# Antibody substitutions against a Gordonia monooxygenase

The target is antibiotic biosynthesis monooxygenase from Gordonia.

Target sequence: MDPAGAAGGGGVWHLCRRARRIAGSVAAMQIVNLRFYVKPELADEFPAAIADLVQATRAEPGNLWYLWSRSIDDPNEFIVVEGYTDEGFAAHAQSAHFQAGGATIAPFLAKTPDIIVRQVEGDGWEPLSVLAVD

Starting antibody Fv, each chain numbered sequentially: VH: DVKLQESGGGSVKLGGSLKLSCVVSGFSVSDYDMSWVRQTPEKRLELVAVIFTEGNIIYYPDNVKGRFTISRDNAENTLYLQMSSLKSEDTALYYCARNGEGSTAMEYWGQGTSVTVSS VL: DIQLTQSPASLAVSLGQRATISCRASQSVTYGYVTFLHWYQHKPGQPPKLLIKYASELNSGVPARFSGSGSGTDFTLNIHPVEEEDTATYYCQHSFFLPSTFGGGTKLEIK

Predicted structure:
Amino acid sequence: MDPAGAAGGGGVWHLCRRARRIAGSVAAMQIVNLRFYVKPELADEFPAAIADLVQATRAEPGNLWYLWSRSIDDPNEFIVVEGYTDEGFAAHAQSAHFQAGGATIAPFLAKTPDIIVRQVEGDGWEPLSVLAVD
Amino acid sequence: DVKLQESGGGSVKLGGSLKLSCVVSGFSVSDYDMSWVRQTPEKRLELVAVIFTEGNIIYYPDNVKGRFTISRDNAENTLYLQMSSLKSEDTALYYCARNGEGSTAMEYWGQGTSVTVSS
Amino acid sequence: DIQLTQSPASLAVSLGQRATISCRASQSVTYGYVTFLHWYQHKPGQPPKLLIKYASELNSGVPARFSGSGSGTDFTLNIHPVEEEDTATYYCQHSFFLPSTFGGGTKLEIK
């Protein structure tokens, strides 16, 4: 489905009450890359400020990964890469910690974050065999 | 079945305090995210406070932060808004609302209680 | 804060015709495939009533003559056919990041 009742309008609904998957051969997930540009005078405080958001997001049943990094190219840029099941993405976006997280993050920002969100096939990270470590 | 009833409004001087109550029935106040929303004399609707079921996380917009406190009493099935340091711009009709499960849309609202702040 | 601008501020529509109300957000309220935009009806002397959630999902008990559409920043509420009982002020609201905010309202009158 797809939302049979919503075919008209972008009534792709999703939220709350969908079941999905049984199965097939193909799992789907939502991946998110976000770039946060933090005010230079606040950049060292930023990791502590988001610690509760990070902990709460990682505790979500539908969160597959939630990985924050500080850019080696720009110490005021922070990058998060995120993975969710389809149901987990909808639940994450409705969570209290997500909704409040914007208010936590906003005072730190020097400019608007950039985002990529894509639905992809698969279910996670795989080892890169050409650089295997024993 | 679901019912929300606000009370405690009235007239108060600048800088004064007032405590609003919202008695709910048909659900437990602790099971849903709950909001206070006010309608100004200009008919604008503004979020005033929200308390989430998740960890009892609380949010206040900047214009009331530090002056207003949202709380709930599960035994009395009641949501509260304690207002202090009141300003003329706090004059409004104050609504209590229950947010939808898994949603921040406000599915049920009370009738509102009127607050007037005068010099 | 995300600002929502509604237009028109008021409109008058004949019984049985279509009413169209617009809401524009200052920045996107769509996150991935989820749109955090909702519509309310507010009649004098009554509490606000949720009509549409997530841009296009009809709330339980709301007549099918109400419909919503849009994504990103541009949204529309349609009422067709308009009935006498639809005289009210209509508000859009986003629930993306806090604070959630409301549009300024659109007053619908039946002429």

Every structure and binding outcome here is computed rather than measured.

## Round 1: leucine in place of light Phe36

Problem: Light Phe36, in CDR-L1, rests against Ala93 and Gln94 on a target helix. What happens with leucine here?

Solution: The substitution is predicted to be beneficial and becomes the running best. Leucine keeps both contacts, while target Gln94 gains a backbone hydrogen bond with heavy Thr104 and packing from light Tyr54. The smaller side chain probably lets its neighbors settle closer.

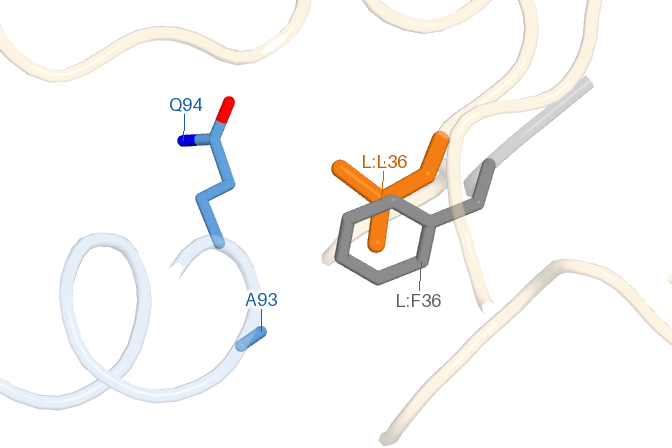
Leucine in place of light Phe36 beside target Ala93 and Gln94, with the old side chain gray, the new one orange and target residues blue. The close-ups each come from a single predicted structure, whose polar contacts are dashed; the text goes by what most predictions agree on, which may be fewer bonds.

## Round 2: histidine in place of light Tyr54

Problem: Light Tyr54, in CDR-L2, packs against target Gln94 and hydrogen-bonds to it. How does histidine compare?

Solution: Histidine is computed to be favorable and joins Leu36 in the running best. The hydrogen bond survives, though the packing goes. A compact polar ring may suit the glutamine's amide better.

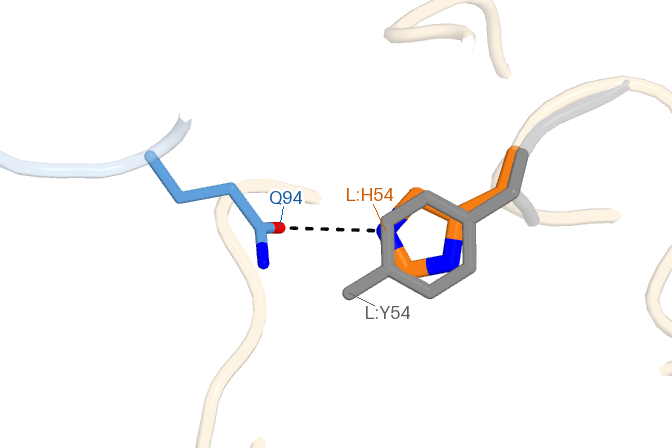
Histidine in place of light Tyr54, with target Gln94.

## Round 3: leucine in place of heavy Phe52

Problem: Heavy Phe52, in CDR-H2, lies across target Ala96 and Gln99. What does leucine do here?

Solution: It is predicted to be deleterious and is dropped. Leucine touches only Ala96, apparently lacking the reach to span both residues.

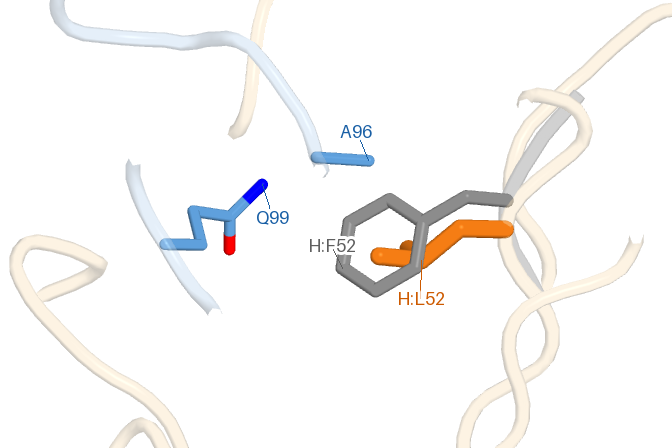
Leucine in place of heavy Phe52, with target Ala96 and Gln99.

## Round 4: phenylalanine in place of light Leu36

Problem: Light Leu36 contacts target Ala93 and Gln94. With light His54 now present, what does restoring phenylalanine do?

Solution: The reversal is computed to be strongly unfavorable, so leucine stays. The ring touches the same residues, but light Val34 loses target Ala93. As in round 1, the likely explanation is that bulk here holds neighbors away from the helix.

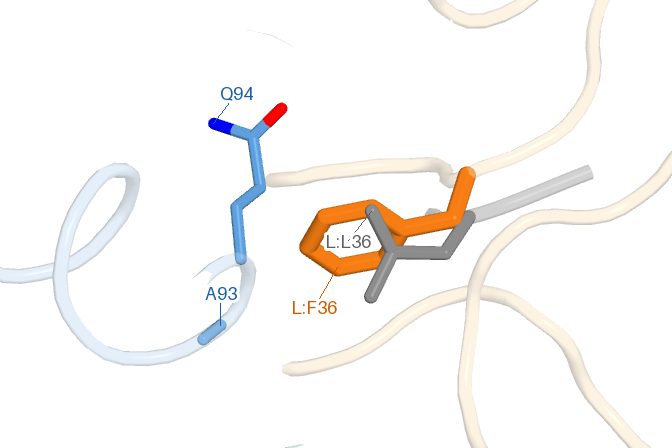
Phenylalanine in place of light Leu36, with target Ala93 and Gln94.

## Round 5: phenylalanine in place of light Tyr31

Problem: Light Tyr31, in CDR-L1, meets a hydrophobic patch of target Phe89, Phe98 and Ile115. What follows from removing its hydroxyl?

Solution: The change is predicted to be deleterious, and tyrosine remains. Phenylalanine touches the same three residues, so the contacts do not explain the result.

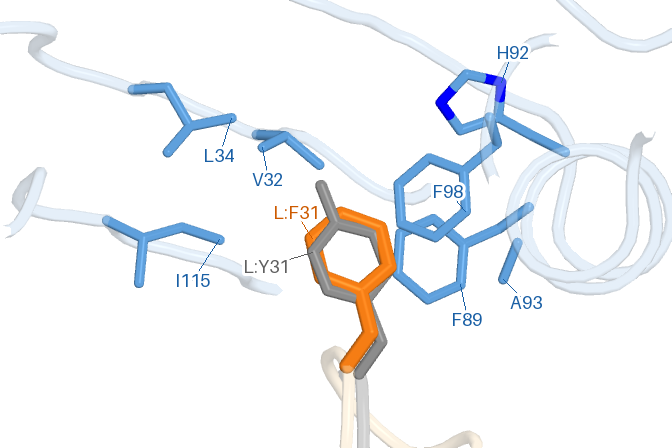
Phenylalanine in place of light Tyr31, amid target residues including Phe89, Phe98 and Ile115.

## Round 6: tyrosine in place of light Gly32

Problem: Light Gly32, in CDR-L1, only grazes target Phe89 and Val117. How does a tyrosine fare there?

Solution: Tyrosine is computed to be highly unfavorable and is discarded. It packs against target Phe89, Ile115 and Val117, while heavy Gly102 loses its backbone hydrogen bond to target Gln94. The loop may need glycine's small size or backbone freedom more than extra contact.

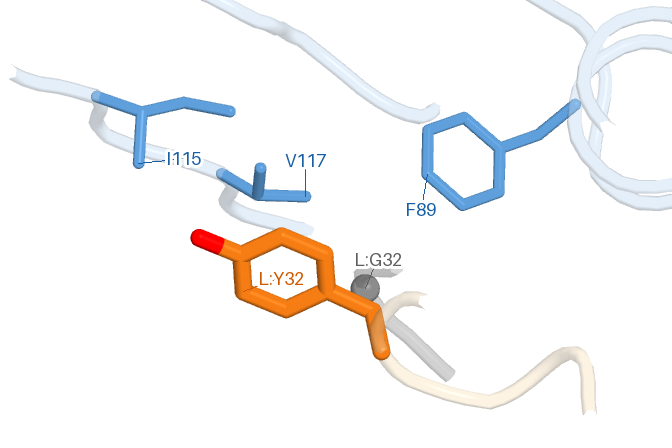
Tyrosine in place of light Gly32, with target Phe89, Ile115 and Val117.

## Round 7: phenylalanine in place of light Tyr33

Problem: Light Tyr33, in CDR-L1, lies against target Gln30 and Phe89 and hydrogen-bonds to the backbone of target Asp86. Does its hydroxyl matter?

Solution: Removing it is predicted to be neutral, and the running best keeps tyrosine. Phenylalanine loses the bond but adds packing with target Asp86 and Ala90, which plausibly compensates.

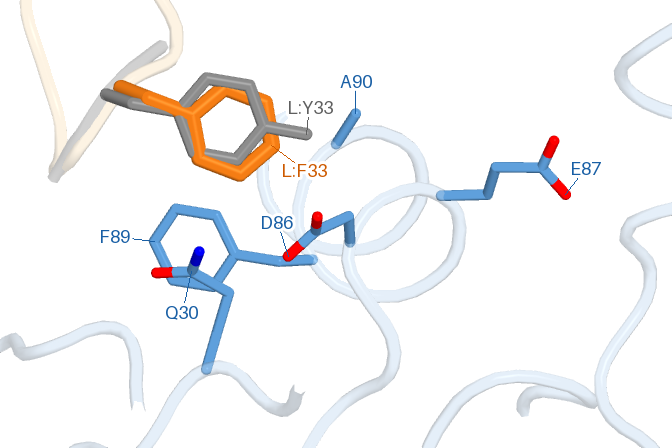
Phenylalanine in place of light Tyr33, with target Gln30, Asp86, Phe89 and Ala90.

## Round 8: glutamate in place of light Phe97

Problem: Light Phe97, in CDR-L3, covers target Phe98, Gln99 and Gly102. What is the effect of glutamate?

Solution: The substitution is predicted to be severely deleterious and is set aside. Glutamate merely brushes Gln99. Contacts shift elsewhere, with heavy Ser103 and light Ser95 gaining hydrogen bonds and heavy Glu54 and Gly102 losing them. A charge is probably a poor partner for this largely nonpolar surface.

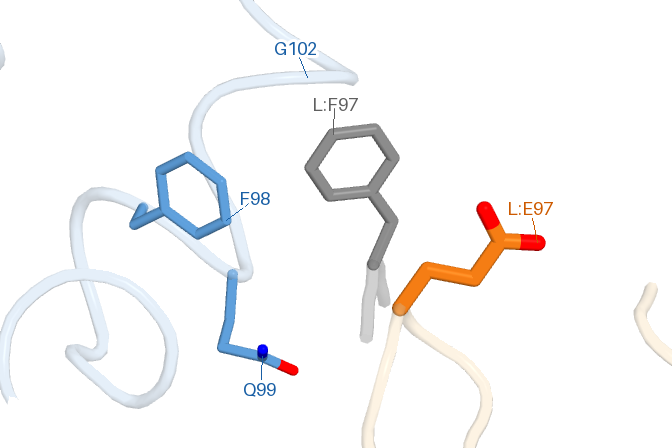
Glutamate in place of light Phe97, with target Phe98, Gln99 and Gly102.

## Round 9: valine in place of heavy Glu54

Problem: Heavy Glu54, in CDR-H2, packs against target Ala96 and His97, hydrogen-bonding to the former's backbone and to the histidine. What does valine bring?

Solution: Valine is computed to be unfavorable, so glutamate stays. The new residue scarcely reaches target Ala56 and His97, and heavy Phe52 loses target Gln99. This spot seems to need a long, polar side chain.

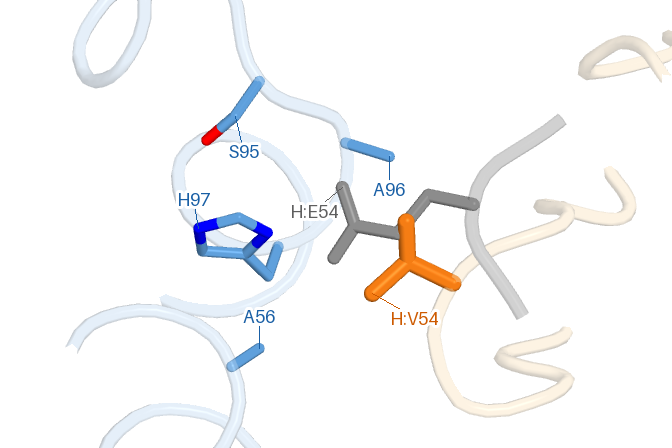
Valine in place of heavy Glu54, with target Ala56, Ala96 and His97.

## Round 10: asparagine in place of light Tyr31

Problem: Light Tyr31 sits against target Phe89, Phe98 and Ile115. How does a small amide compare?

Solution: Asparagine is predicted to be deleterious and is not kept. It hydrogen-bonds to the backbone of target Phe89 and touches Phe89 and Ala93, but gives up Phe98 and Ile115. Light Tyr33 also loses its bond to target Asp86. Lost hydrophobic coverage probably contributes, though round 5 suggests that a ring alone is insufficient.

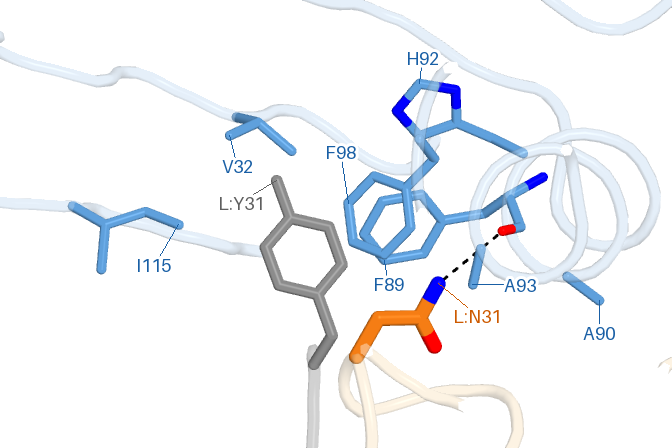
Asparagine in place of light Tyr31, amid target residues including Phe89, Ala93, Phe98 and Ile115.

## Round 11: threonine in place of light Phe97

Problem: Light Phe97 contacts target Phe98, Gln99 and Gly102. What about a small, uncharged replacement?

Solution: This is computed to be unfavorable, and phenylalanine remains. Threonine makes no lasting target contact, and light Leu98 loses its backbone-to-backbone hydrogen bond with target Gln99. With round 8, this suggests that losing the ring is costly even without adding a charge.

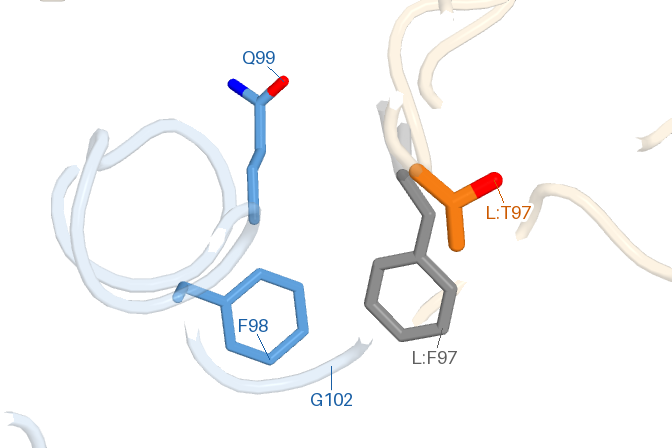
Threonine in place of light Phe97, with target Phe98, Gln99 and Gly102.

## Round 12: tyrosine in place of heavy Ser103

Problem: Heavy Ser103, in CDR-H3, makes only glancing contact with target Gln94. What does tyrosine change?

Solution: The substitution is predicted to be deleterious and is left behind. Tyrosine bonds backbone to backbone with Gln94 and packs against target Gln99. However, heavy Gly102 and Thr104 lose their backbone bonds to Gln94, and light Val34 loses target Ala93. The ring probably repositions the loop.

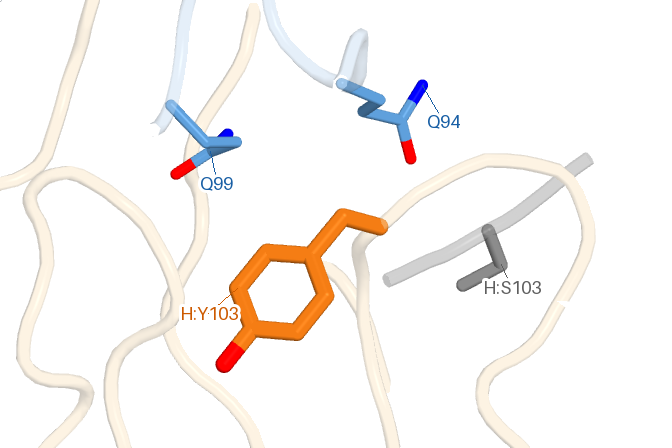
Tyrosine in place of heavy Ser103, with target Gln94 and Gln99 and the old binder laid onto the new pose.

## Round 13: isoleucine in place of heavy Phe52

Problem: Heavy Phe52 bridges target Ala96 and Gln99. How does isoleucine perform?

Solution: Isoleucine is computed to be unfavorable, leaving the running best unchanged. It touches only Ala96. Heavy Thr104 gains contacts, but heavy Glu54 loses its packing and its bond to the Ala96 backbone. Both aliphatic replacements miss Gln99, suggesting that the ring's breadth matters.

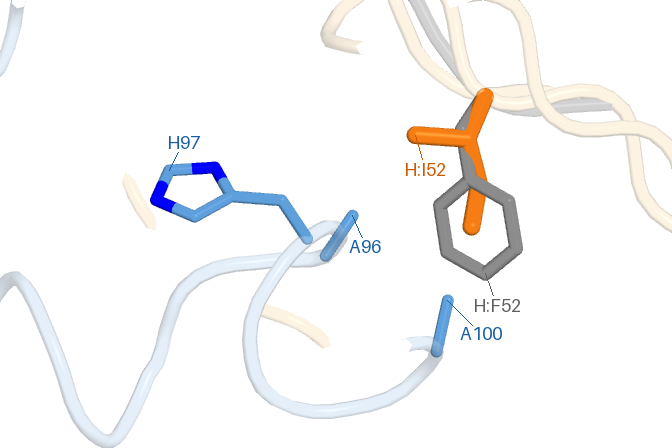
Isoleucine in place of heavy Phe52, with target Ala96, His97 and Ala100 and the old binder laid onto the new pose.

## Round 14: isoleucine in place of light Gly32

Problem: Light Gly32 lightly touches target Phe89 and Val117. What happens with an aliphatic side chain?

Solution: It is predicted to be strongly deleterious, so glycine stays. Isoleucine packs against both residues, and heavy Gly102 again loses its bond to target Gln94. Two different bulky side chains now point to a need for small size or flexibility.

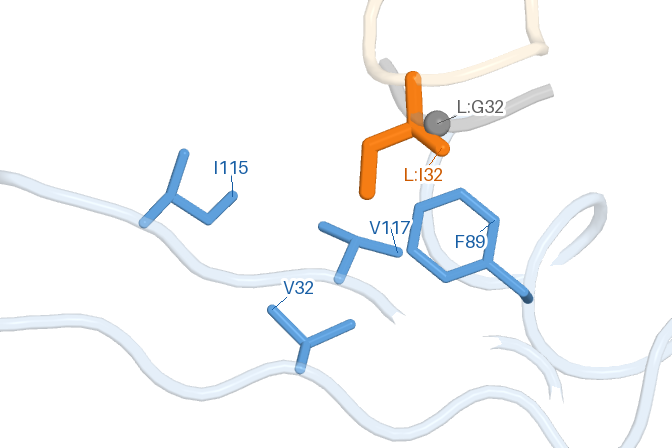
Isoleucine in place of light Gly32, with target Phe89, Ile115 and Val117.

## Round 15: leucine in place of heavy Ser103

Problem: Heavy Ser103 just reaches target Gln94. How does leucine fare?

Solution: Leucine is computed to be very unfavorable and is rejected. It packs against Gln94, but heavy Thr104 loses its backbone bond there and heavy Phe52 loses target Gln99. As with tyrosine, added bulk seems to disturb the neighbors.

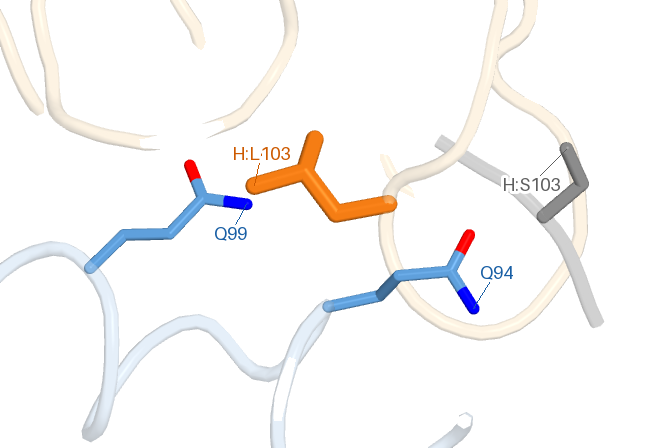
Leucine in place of heavy Ser103, with target Gln94 and Gln99 and the old binder laid onto the new pose.

## Round 16: proline in place of heavy Thr104

Problem: Heavy Thr104, in CDR-H3, packs against target Gln94 and makes two hydrogen bonds to it, one involving backbone. What does proline do?

Solution: Proline is predicted to be neutral, and threonine is retained. The packing persists, but both bonds vanish, as does that from heavy Gly102. Rigidity may compensate, or these bonds may be worth little, so their loss alone is a doubtful explanation for earlier outcomes.

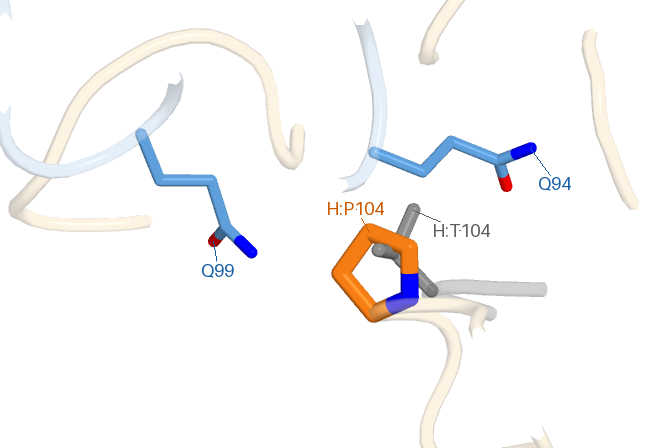
Proline in place of heavy Thr104, with target Gln94 and Gln99.

## Round 17: leucine in place of light Phe96

Problem: Light Phe96, in CDR-L3, leans on target Phe98. How does leucine compare?

Solution: The substitution is predicted to be beneficial and enters the running best. Leucine keeps the same contact. It may fit more comfortably, but the contacts reveal no clear cause.

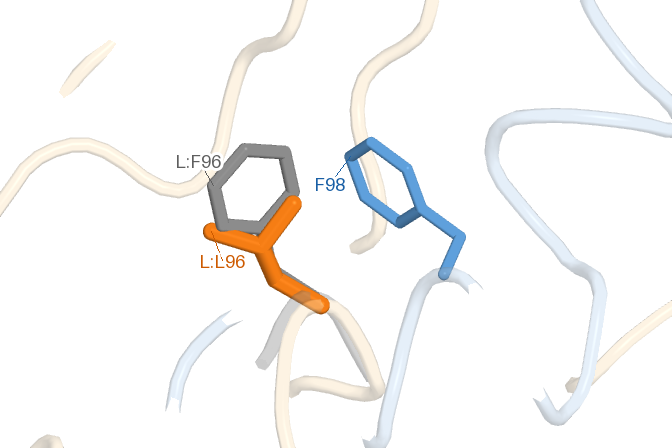
Leucine in place of light Phe96, with target Phe98.

## The resulting design and what the target wants

The best design carries light Leu36, His54 and Leu96. It is computed to be far more favorable than the start, with a confidently predicted interface.

Final sequence: VH: DVKLQESGGGSVKLGGSLKLSCVVSGFSVSDYDMSWVRQTPEKRLELVAVIFTEGNIIYYPDNVKGRFTISRDNAENTLYLQMSSLKSEDTALYYCARNGEGSTAMEYWGQGTSVTVSS VL: DIQLTQSPASLAVSLGQRATISCRASQSVTYGYVTLLHWYQHKPGQPPKLLIKHASELNSGVPARFSGSGSGTDFTLNIHPVEEEDTATYYCQHSLFLPSTFGGGTKLEIK

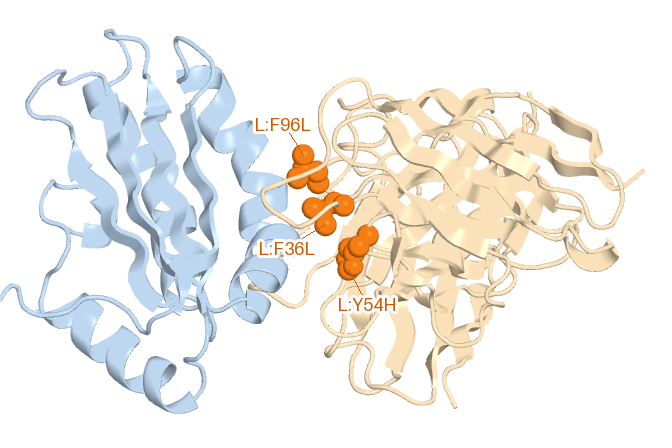
The final complex, with the target pale blue, the binder pale orange and side chains that differ from the start as orange spheres.

The predictions favor aromatic rings where a side chain spans several target residues: light Tyr31 against Phe89, Phe98 and Ile115, light Phe97 over Phe98, Gln99 and Gly102, and heavy Phe52 across Ala96 and Gln99. Light position 33 accepts tyrosine or phenylalanine. At light positions 36 and 96, leucine is preferred to phenylalanine.

Polar target residues are best met by light His54 at Gln94 and heavy Glu54 at His97 and the Ala96 backbone. Heavy position 104 tolerates threonine or proline, and light Leu98 holds a backbone bond to target Gln99.

The predictions argue against smaller or charged replacements for the spanning rings, removing the light Tyr31 hydroxyl, and adding bulk at light Gly32 or heavy Ser103, where every replacement tried gains contacts of its own yet is computed to be unfavorable.